Designing a small helical binder for a Sel1 repeat protein

This site on a Sel1 repeat protein from Eggerthia catenaformis mixes lysines and acidic residues with exposed hydrophobic side chains, many of them on loops. A binder has to cover the greasy parts while replacing the water it strips from the polar ones. All structures and binding outcomes described here were predicted by computer, and none was measured.

Target sequence: MGKISADVKKMLKQFDHNEKEVMLTLGYAYWNGEGINKSKTKAIEVWTKGSELGDGECSYHLGELYEKGLIVDMSANKARTFYQASASQGYLEGIYKTGYCFEYGFGVYKDLEKAADYYKKAARMGSQKAKDALLRLDISIS

Starting binder, 74 residues: MTPKEELEKLLAEFKEVVESDLSFEEKQKWIKKKVKEYLKNEDKYNDVDDSAFDAIKDLNRELYHEQMAKEAAQ

Modelled complex:
């Protein structure tokens, strides 16, 4: 028996109409079982649609899933690709994680110049993690 | 056993497998089987927070990263 709240029913209709703004929240509803039965598989489908529509936080979550590899097969290249999409979509943590990928060569060849560029951008947007990374690398924020 | 306790037991089993002498491939095979079982019964855990599941995700990432480092050293 379907236990779908009125709020989630509305979001499912919005999802069917490709409304980007609902994708993050609907994905969380599936992920946590809030107003709908829990389904991490459907959460991933919704967040994939959100990422395709330009939602940077959806892209960030997909990057994390491929980095950790539990629900999907681990792929450093796919994780890095989604983190870069997240960054291009303006999501602060995605910008930081893209810098991290270039600093450590995660899913991409190590490139400290690109890492610094991403960290500087994230730091200017307020990321303390990026500021700490620049300090560790002895690179001034400007 | 409650759904919360079952998930905590799964976390404990993950820790044992990750720390075992099994090959990386054998560990990944076991992990994939357990994840498939969890997903089949996922609605059972509707009222269980994700802390144990998140810990399992971190263990899996750590396992993979250790294997990548091992291969890079060869």
């Amino acid at each position: 028996m379907g236990k779908i709240s009125a709020d989630v029913k509305k979001m499912l209709k919005q999802f069917d109409h490709n409304e980007k703004e609902v994708m993050l929240t609907l994905g969380y509803a599936y992920w946590n079982g809030e107003g709908i039965n829990k389904s991490k598989t459907k959460a991933i489908e919704v967040w994939t649609k959100g990422s395709e529509l330009g939602d940077g936080e959806c892209s960030y979550h997909l990057g994390e899933l491929y980095e950790k590899g539990l629900i999907v097969d681990m792929s450093a290249n796919k994780a890095r690709t989604f983190y870069q999409a997240s960054a291009s979509q303006g999501y602060l943590e995605g910008i930081y994680k893209t810098g991290y990928c270039f600093e450590y060569g995660f899913g991409v060849y190590k490139d400290l110049e690109k890492a610094a560029d991403y960290y500087k951008k994230a730091a200017r947007m307020g990321s303390q993690k990026a500021k700490d990374a620049l300090l560790r690398l002895d690179i001034s924020i400007s | 056993m409650t759904p919360k306790e079952e998930l905590e037991k799964l976390l404990a089993e993950f820790k044992e497998v990750v720390e075992s002498d099994l090959s990386f491939e054998e560990k990944q095979k076991w992990i994939k089987k357990k994840v498939k079982e969890y997903l089949k019964n996922e609605d059972k855990y509707n009222d269980v927070d994700d802390s144990a599941f998140d810990a399992i995700k971190d263990l899996n990432r750590e396992l993979y990263h250790e294997q990548m480092a091992k291969e890079a050293a060869q």

The starting design, which served as the first lead, gathered hydrophobic side chains from its three helices around the target's L70 and I71. The end of its second helix and the following loop met the target's N37 to K40. Each variant carried one mutation of the current lead.

The first variant, K32->L in the binder's second helix, reduced predicted binding. The lysine had formed a salt bridge with the target's D73, and without it no reliable pose emerged. Leucine offers a carboxylate neither charge nor hydrogen bonds, which probably explains the loss.

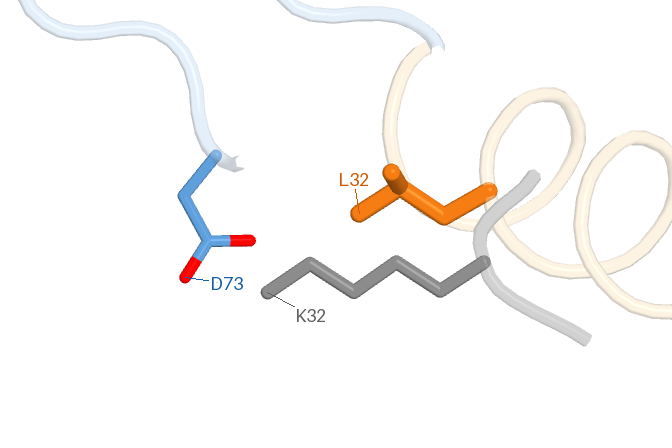
K32->L beside D73, with the old side chain in gray, the new one in orange and target residues in blue. The close-ups each come from a single predicted structure, whose polar contacts are dashed; some don't hold up in repeat predictions, and the text doesn't count them.

Predicted binding fell with E42->V, farther along that helix. The glutamate had lain against the target's K38, S39 and K40, engaging K40 through both a salt bridge and a hydrogen bond to its backbone. A short, apolar valine can make neither bond, and the complex could not be placed with confidence.

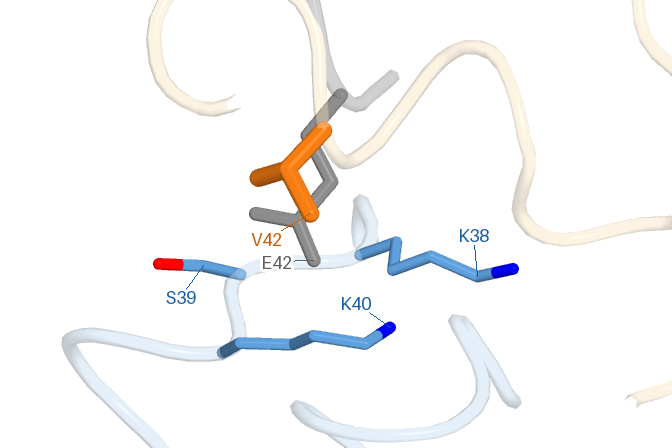
E42->V laid onto the earlier pose, with target K38, S39 and K40.

K32->I reduced predicted binding. As with leucine, the bridge to the target's D73 became impossible and the pose was uncertain. The shared result suggested that the missing charge mattered more than the shape of its replacement.

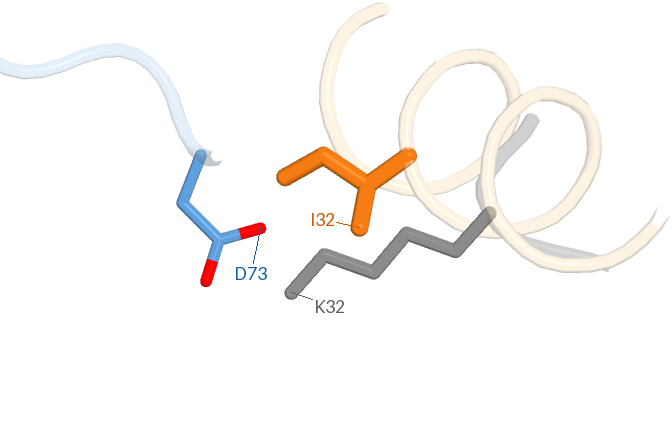
K32->I next to target D73.

With N60->W in the third helix, predicted binding was essentially unchanged, so the asparagine stayed. Tryptophan kept the hydrogen bond to the target's K68 backbone and the contact with L70, and also leaned against K68. However, the binder's F14, F53 and I56 lost touch with L70 while its I31 reached it. The ring seemed to rearrange the packing without any net benefit.

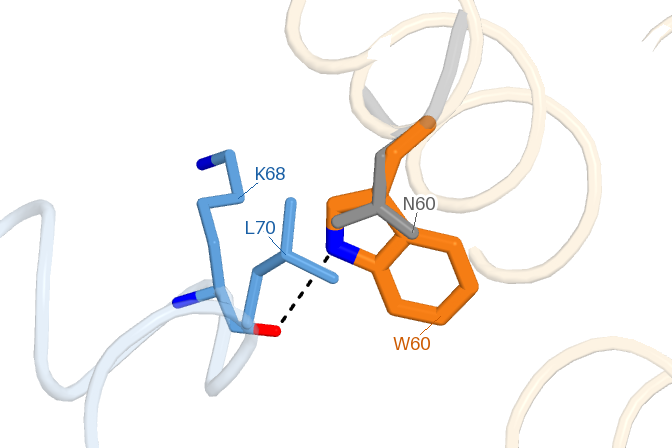
N60->W with target K68 and L70, the old binder laid onto the new pose.

L39->F, in the second helix, lowered predicted binding. The leucine had rested against the target's I71, whereas phenylalanine gave no dependable pose. Both are hydrophobic, so the larger, rigid ring may simply have lacked room.

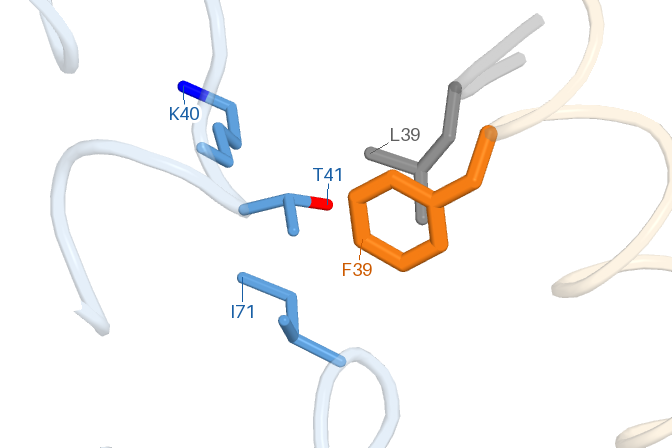
L39->F near target K40, T41 and I71.

In the binder's loop, N46->G reduced predicted binding. The asparagine had hydrogen bonded to the target's N37 and to the backbone of K38. Glycine removes the side-chain amide and makes a loop more flexible, and either effect could account for the unresolved binding mode.

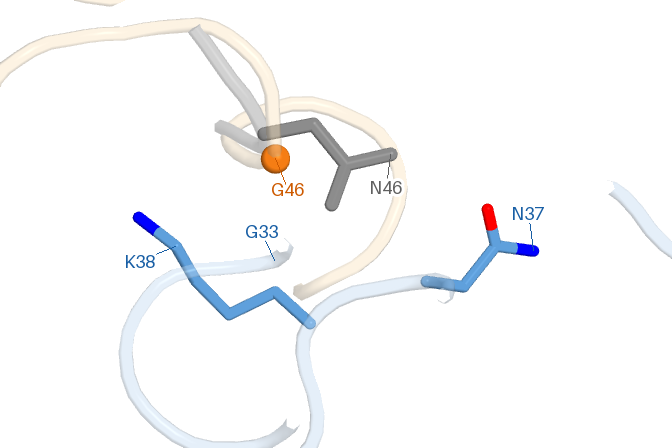
N46->G laid onto the earlier pose, with target G33, N37 and K38.

Y38->W in the second helix left predicted binding about the same and was not kept. The tyrosine had hydrogen bonded to the target's K40, while tryptophan made no lasting contact. That bond apparently contributed little.

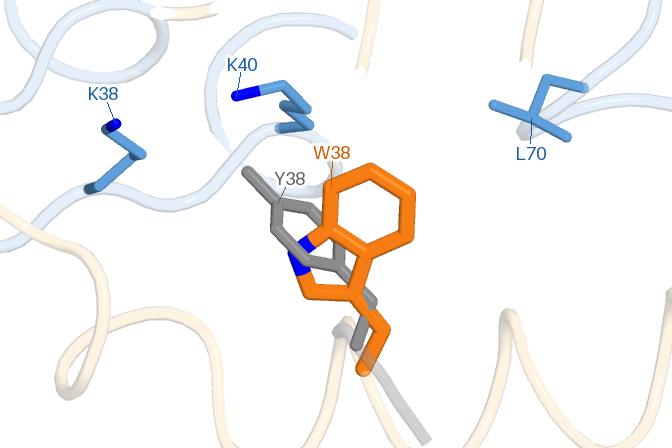
Y38->W near target K38, K40 and L70.

Predicted binding declined with F14->L in the first helix. Phenylalanine had reached the target's L70, and the leucine variant lacked a trustworthy pose. The smaller side chain may have left a gap in the hydrophobic cluster around L70.

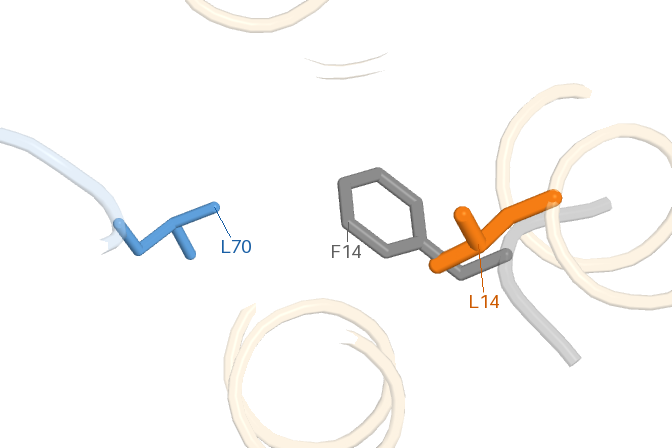
F14->L beside target L70.

D58->Y, in the third helix, made no appreciable difference to predicted binding, and the lead stood. The aspartate's salt bridge with the target's K68 disappeared, and tyrosine found no stable partner. This bridge looked dispensable, as surface ion pairs often are when water competes for them.

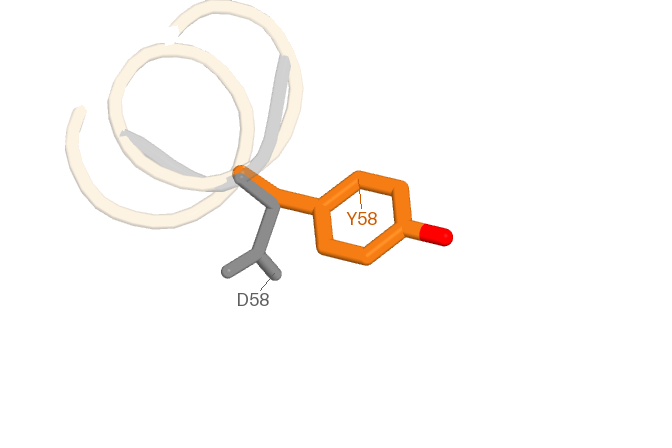
D58->Y, the old binder laid onto the new pose.

H65->F, later in the third helix, improved predicted binding. Histidine had only grazed the target's E67 and F106, but phenylalanine settled against F106, and the binder's R61 gained a hydrogen bond to the target's Y100. A less polar ring probably made a better cover for that aromatic patch. This variant became the current lead.

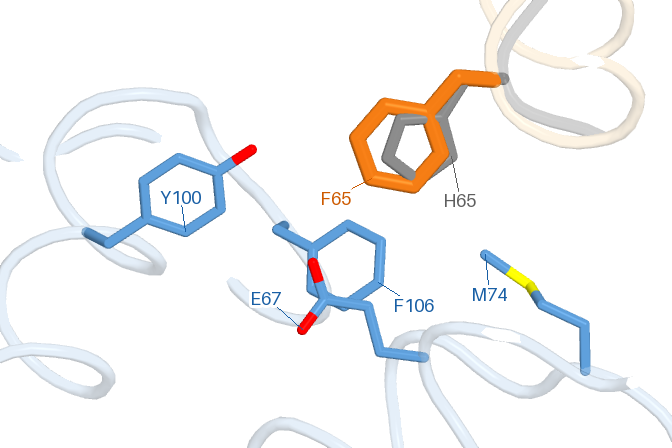
H65->F among target E67, M74, Y100 and F106.

With D50->N in the loop, predicted binding improved greatly. In the current lead the aspartate had a salt bridge with the target's K38. Asparagine instead hydrogen bonded to the target's N32, K38 and K40 and to the backbone of W31. The binder's F53 also gained contact with W31, and its Y64 with the target's G69.

An acid might seem the natural partner for nearby lysines, but a carboxylate can only accept hydrogen bonds and is costly to remove from water. An amide of nearly the same size can also donate, which likely suited this mixed polar pocket. N50 was carried forward together with F65.

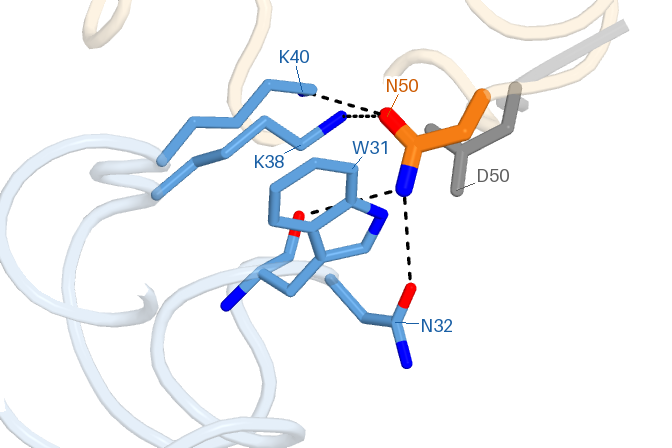
D50->N with target W31, N32, K38 and K40.

Q28->R in the second helix reduced predicted binding. Neither side chain made persistent contact with the target, although the binder's Y64 lost its contact with the target's G69. The contacts did not explain how this mutation acted.

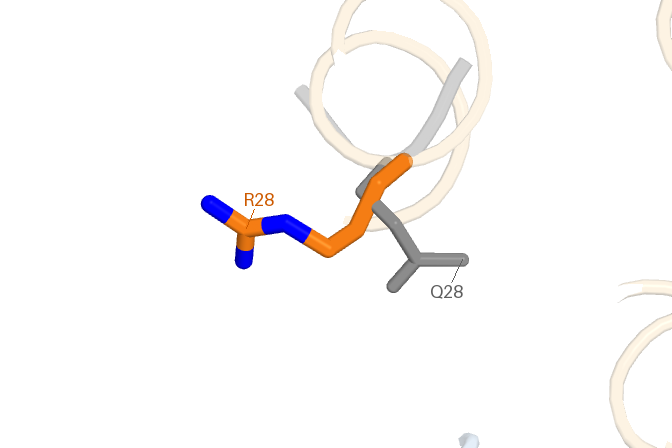
Q28->R on the binder's second helix.

Predicted binding dropped sharply with Y45->W, at the end of the second helix. The backbone at this position still hydrogen bonded to the target's K38. Nearby, though, the binder's E42 lost its packing against K38 and K40 and its salt bridge with K40, gaining a hydrogen bond to the target's S39. The bulkier ring probably disturbed E42, consistent with the earlier sensitivity of that position.

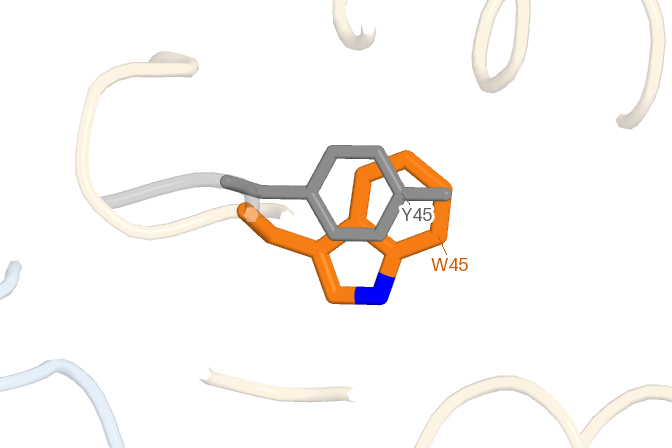
Y45->W on the binder's second helix.

N60->W, tested again in the lead containing F65 and N50, greatly reduced predicted binding. Here the asparagine had hydrogen bonded to the target backbone at both K68 and G69. Tryptophan kept the K68 bond and the L70 contact and reached the target's M74, but lost the G69 bond. The binder's F14 and F53 again left L70, and F53 also lost the target's W31. The ring shifted the packing in both settings, but this lead apparently had more to lose.

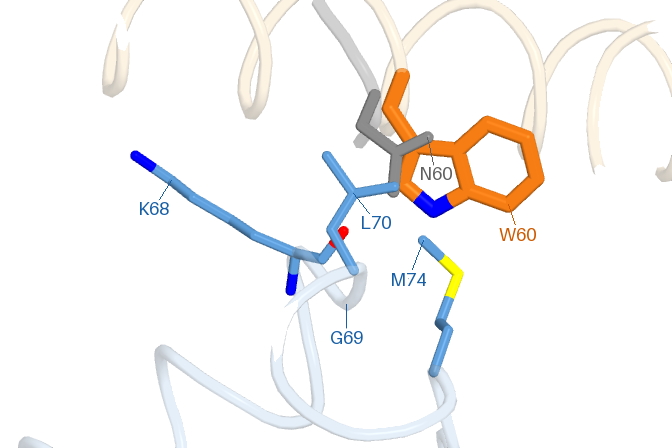
N60->W with target K68, G69, L70 and M74.

The loop mutation V48->Y caused a large reduction in predicted binding. Valine had hydrogen bonded to the target's K38 through its own backbone, which tyrosine could in principle also do. Yet no convincing complex formed, perhaps because the large ring altered the loop shape that presented this backbone and the binder's N50.

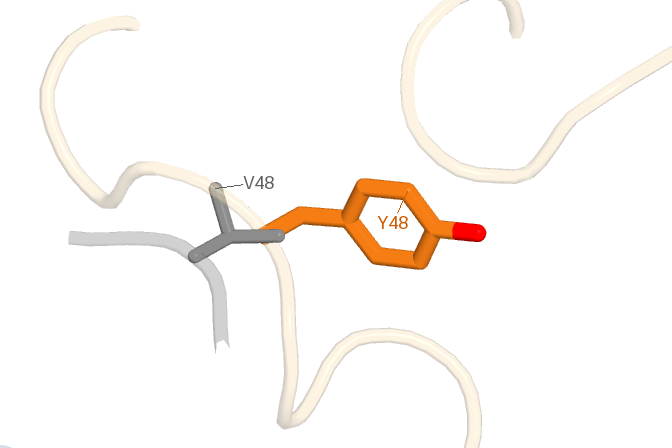
V48->Y in the binder's loop.

For L39->Y, predicted binding was much reduced. In this lead the leucine only brushed the target's K40, T41 and I71, yet tyrosine, like phenylalanine before it, left the pose undetermined. Light contact evidently did not mean there was space for a ring.

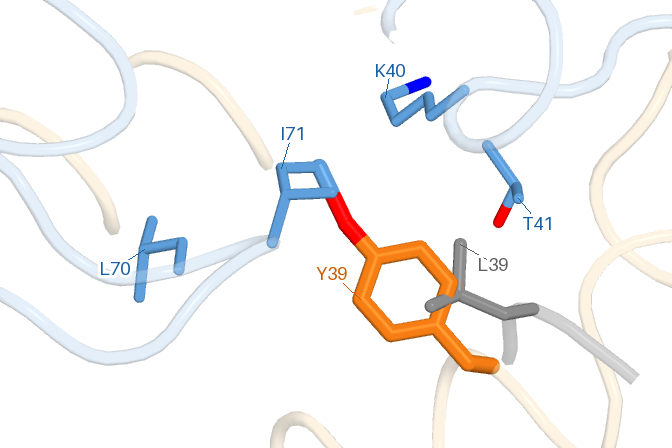
L39->Y near target K40, T41, L70 and I71.

Y64->F in the third helix reduced predicted binding. Tyrosine had lain against the target's G69 and M74, and phenylalanine retained only M74. The hydroxyl may have extended the fit toward G69, although no hydrogen bond was seen for it.

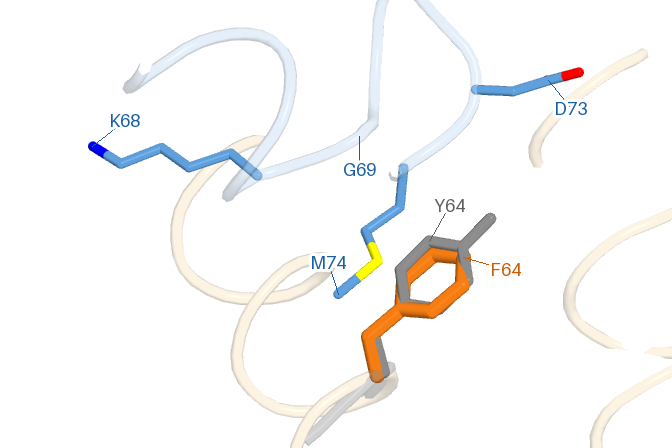
Y64->F among target K68, G69, D73 and M74.

Predicted binding improved with K57->E, also in the third helix. The lysine had touched the target's K68 and L70, placing its positive charge close to that of K68. Glutamate preserved that packing and replaced the likely repulsion with a salt bridge. The binder's D58 gave up its own bridge to K68, which had already looked expendable. This mutation was kept.

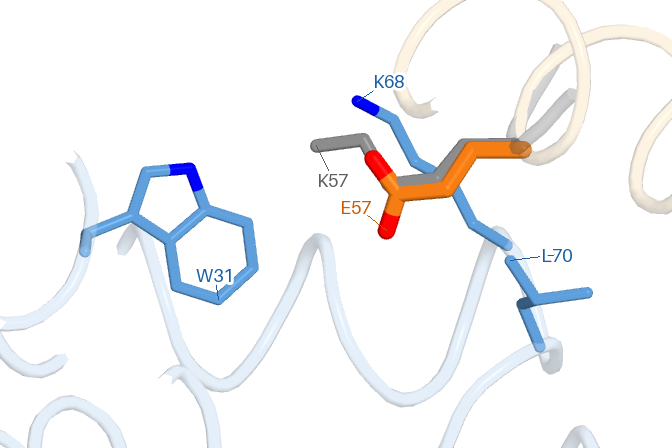
K57->E with target W31, K68 and L70.

The best design overall combined H65->F, D50->N and K57->E. It had a confidently modelled interface and greatly improved predicted binding over the start.

Final binder: MTPKEELEKLLAEFKEVVESDLSFEEKQKWIKKKVKEYLKNEDKYNDVDNSAFDAIEDLNRELYFEQMAKEAAQ

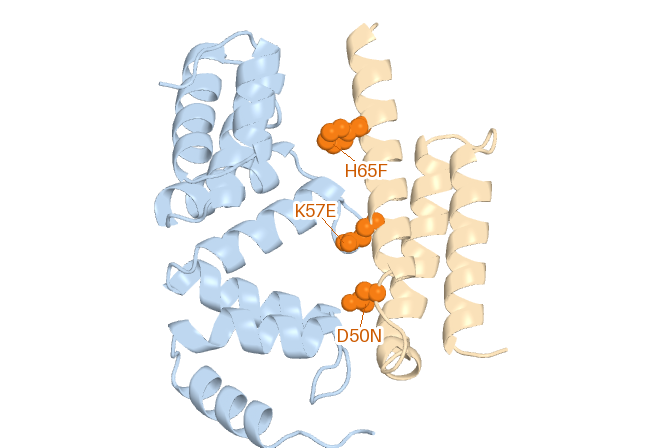
The final complex, with the target in pale blue, the binder in pale orange and the side chains that differ from the start as orange spheres.

The predictions favor a binder that surrounds the target's L70 and I71 with well-fitted hydrophobic side chains. F14 mattered here, alongside V35, F53 and I56, which were not varied. Along the third helix, they favor phenylalanine at 65 against the target's F106, tyrosine at 64 over G69 and M74, and a compact asparagine at 60 for the backbone of K68 and G69.

Around this core, the favored charges are lysine at binder position 32 for the target's D73, glutamate at 42 for K40 and glutamate at 57 for K68. The binder's loop did best in the predictions with neutral amides, N46 for the target's N37 and K38, and N50 for the pocket formed by W31, N32, K38 and K40. Binder positions 38 and 58 tolerated the changes tried. The predictions argue against larger aromatic rings at 39, 45, 48 and 60, hydrophobic replacements at 32 and 42, arginine at 28, and a positive charge facing the target's K68.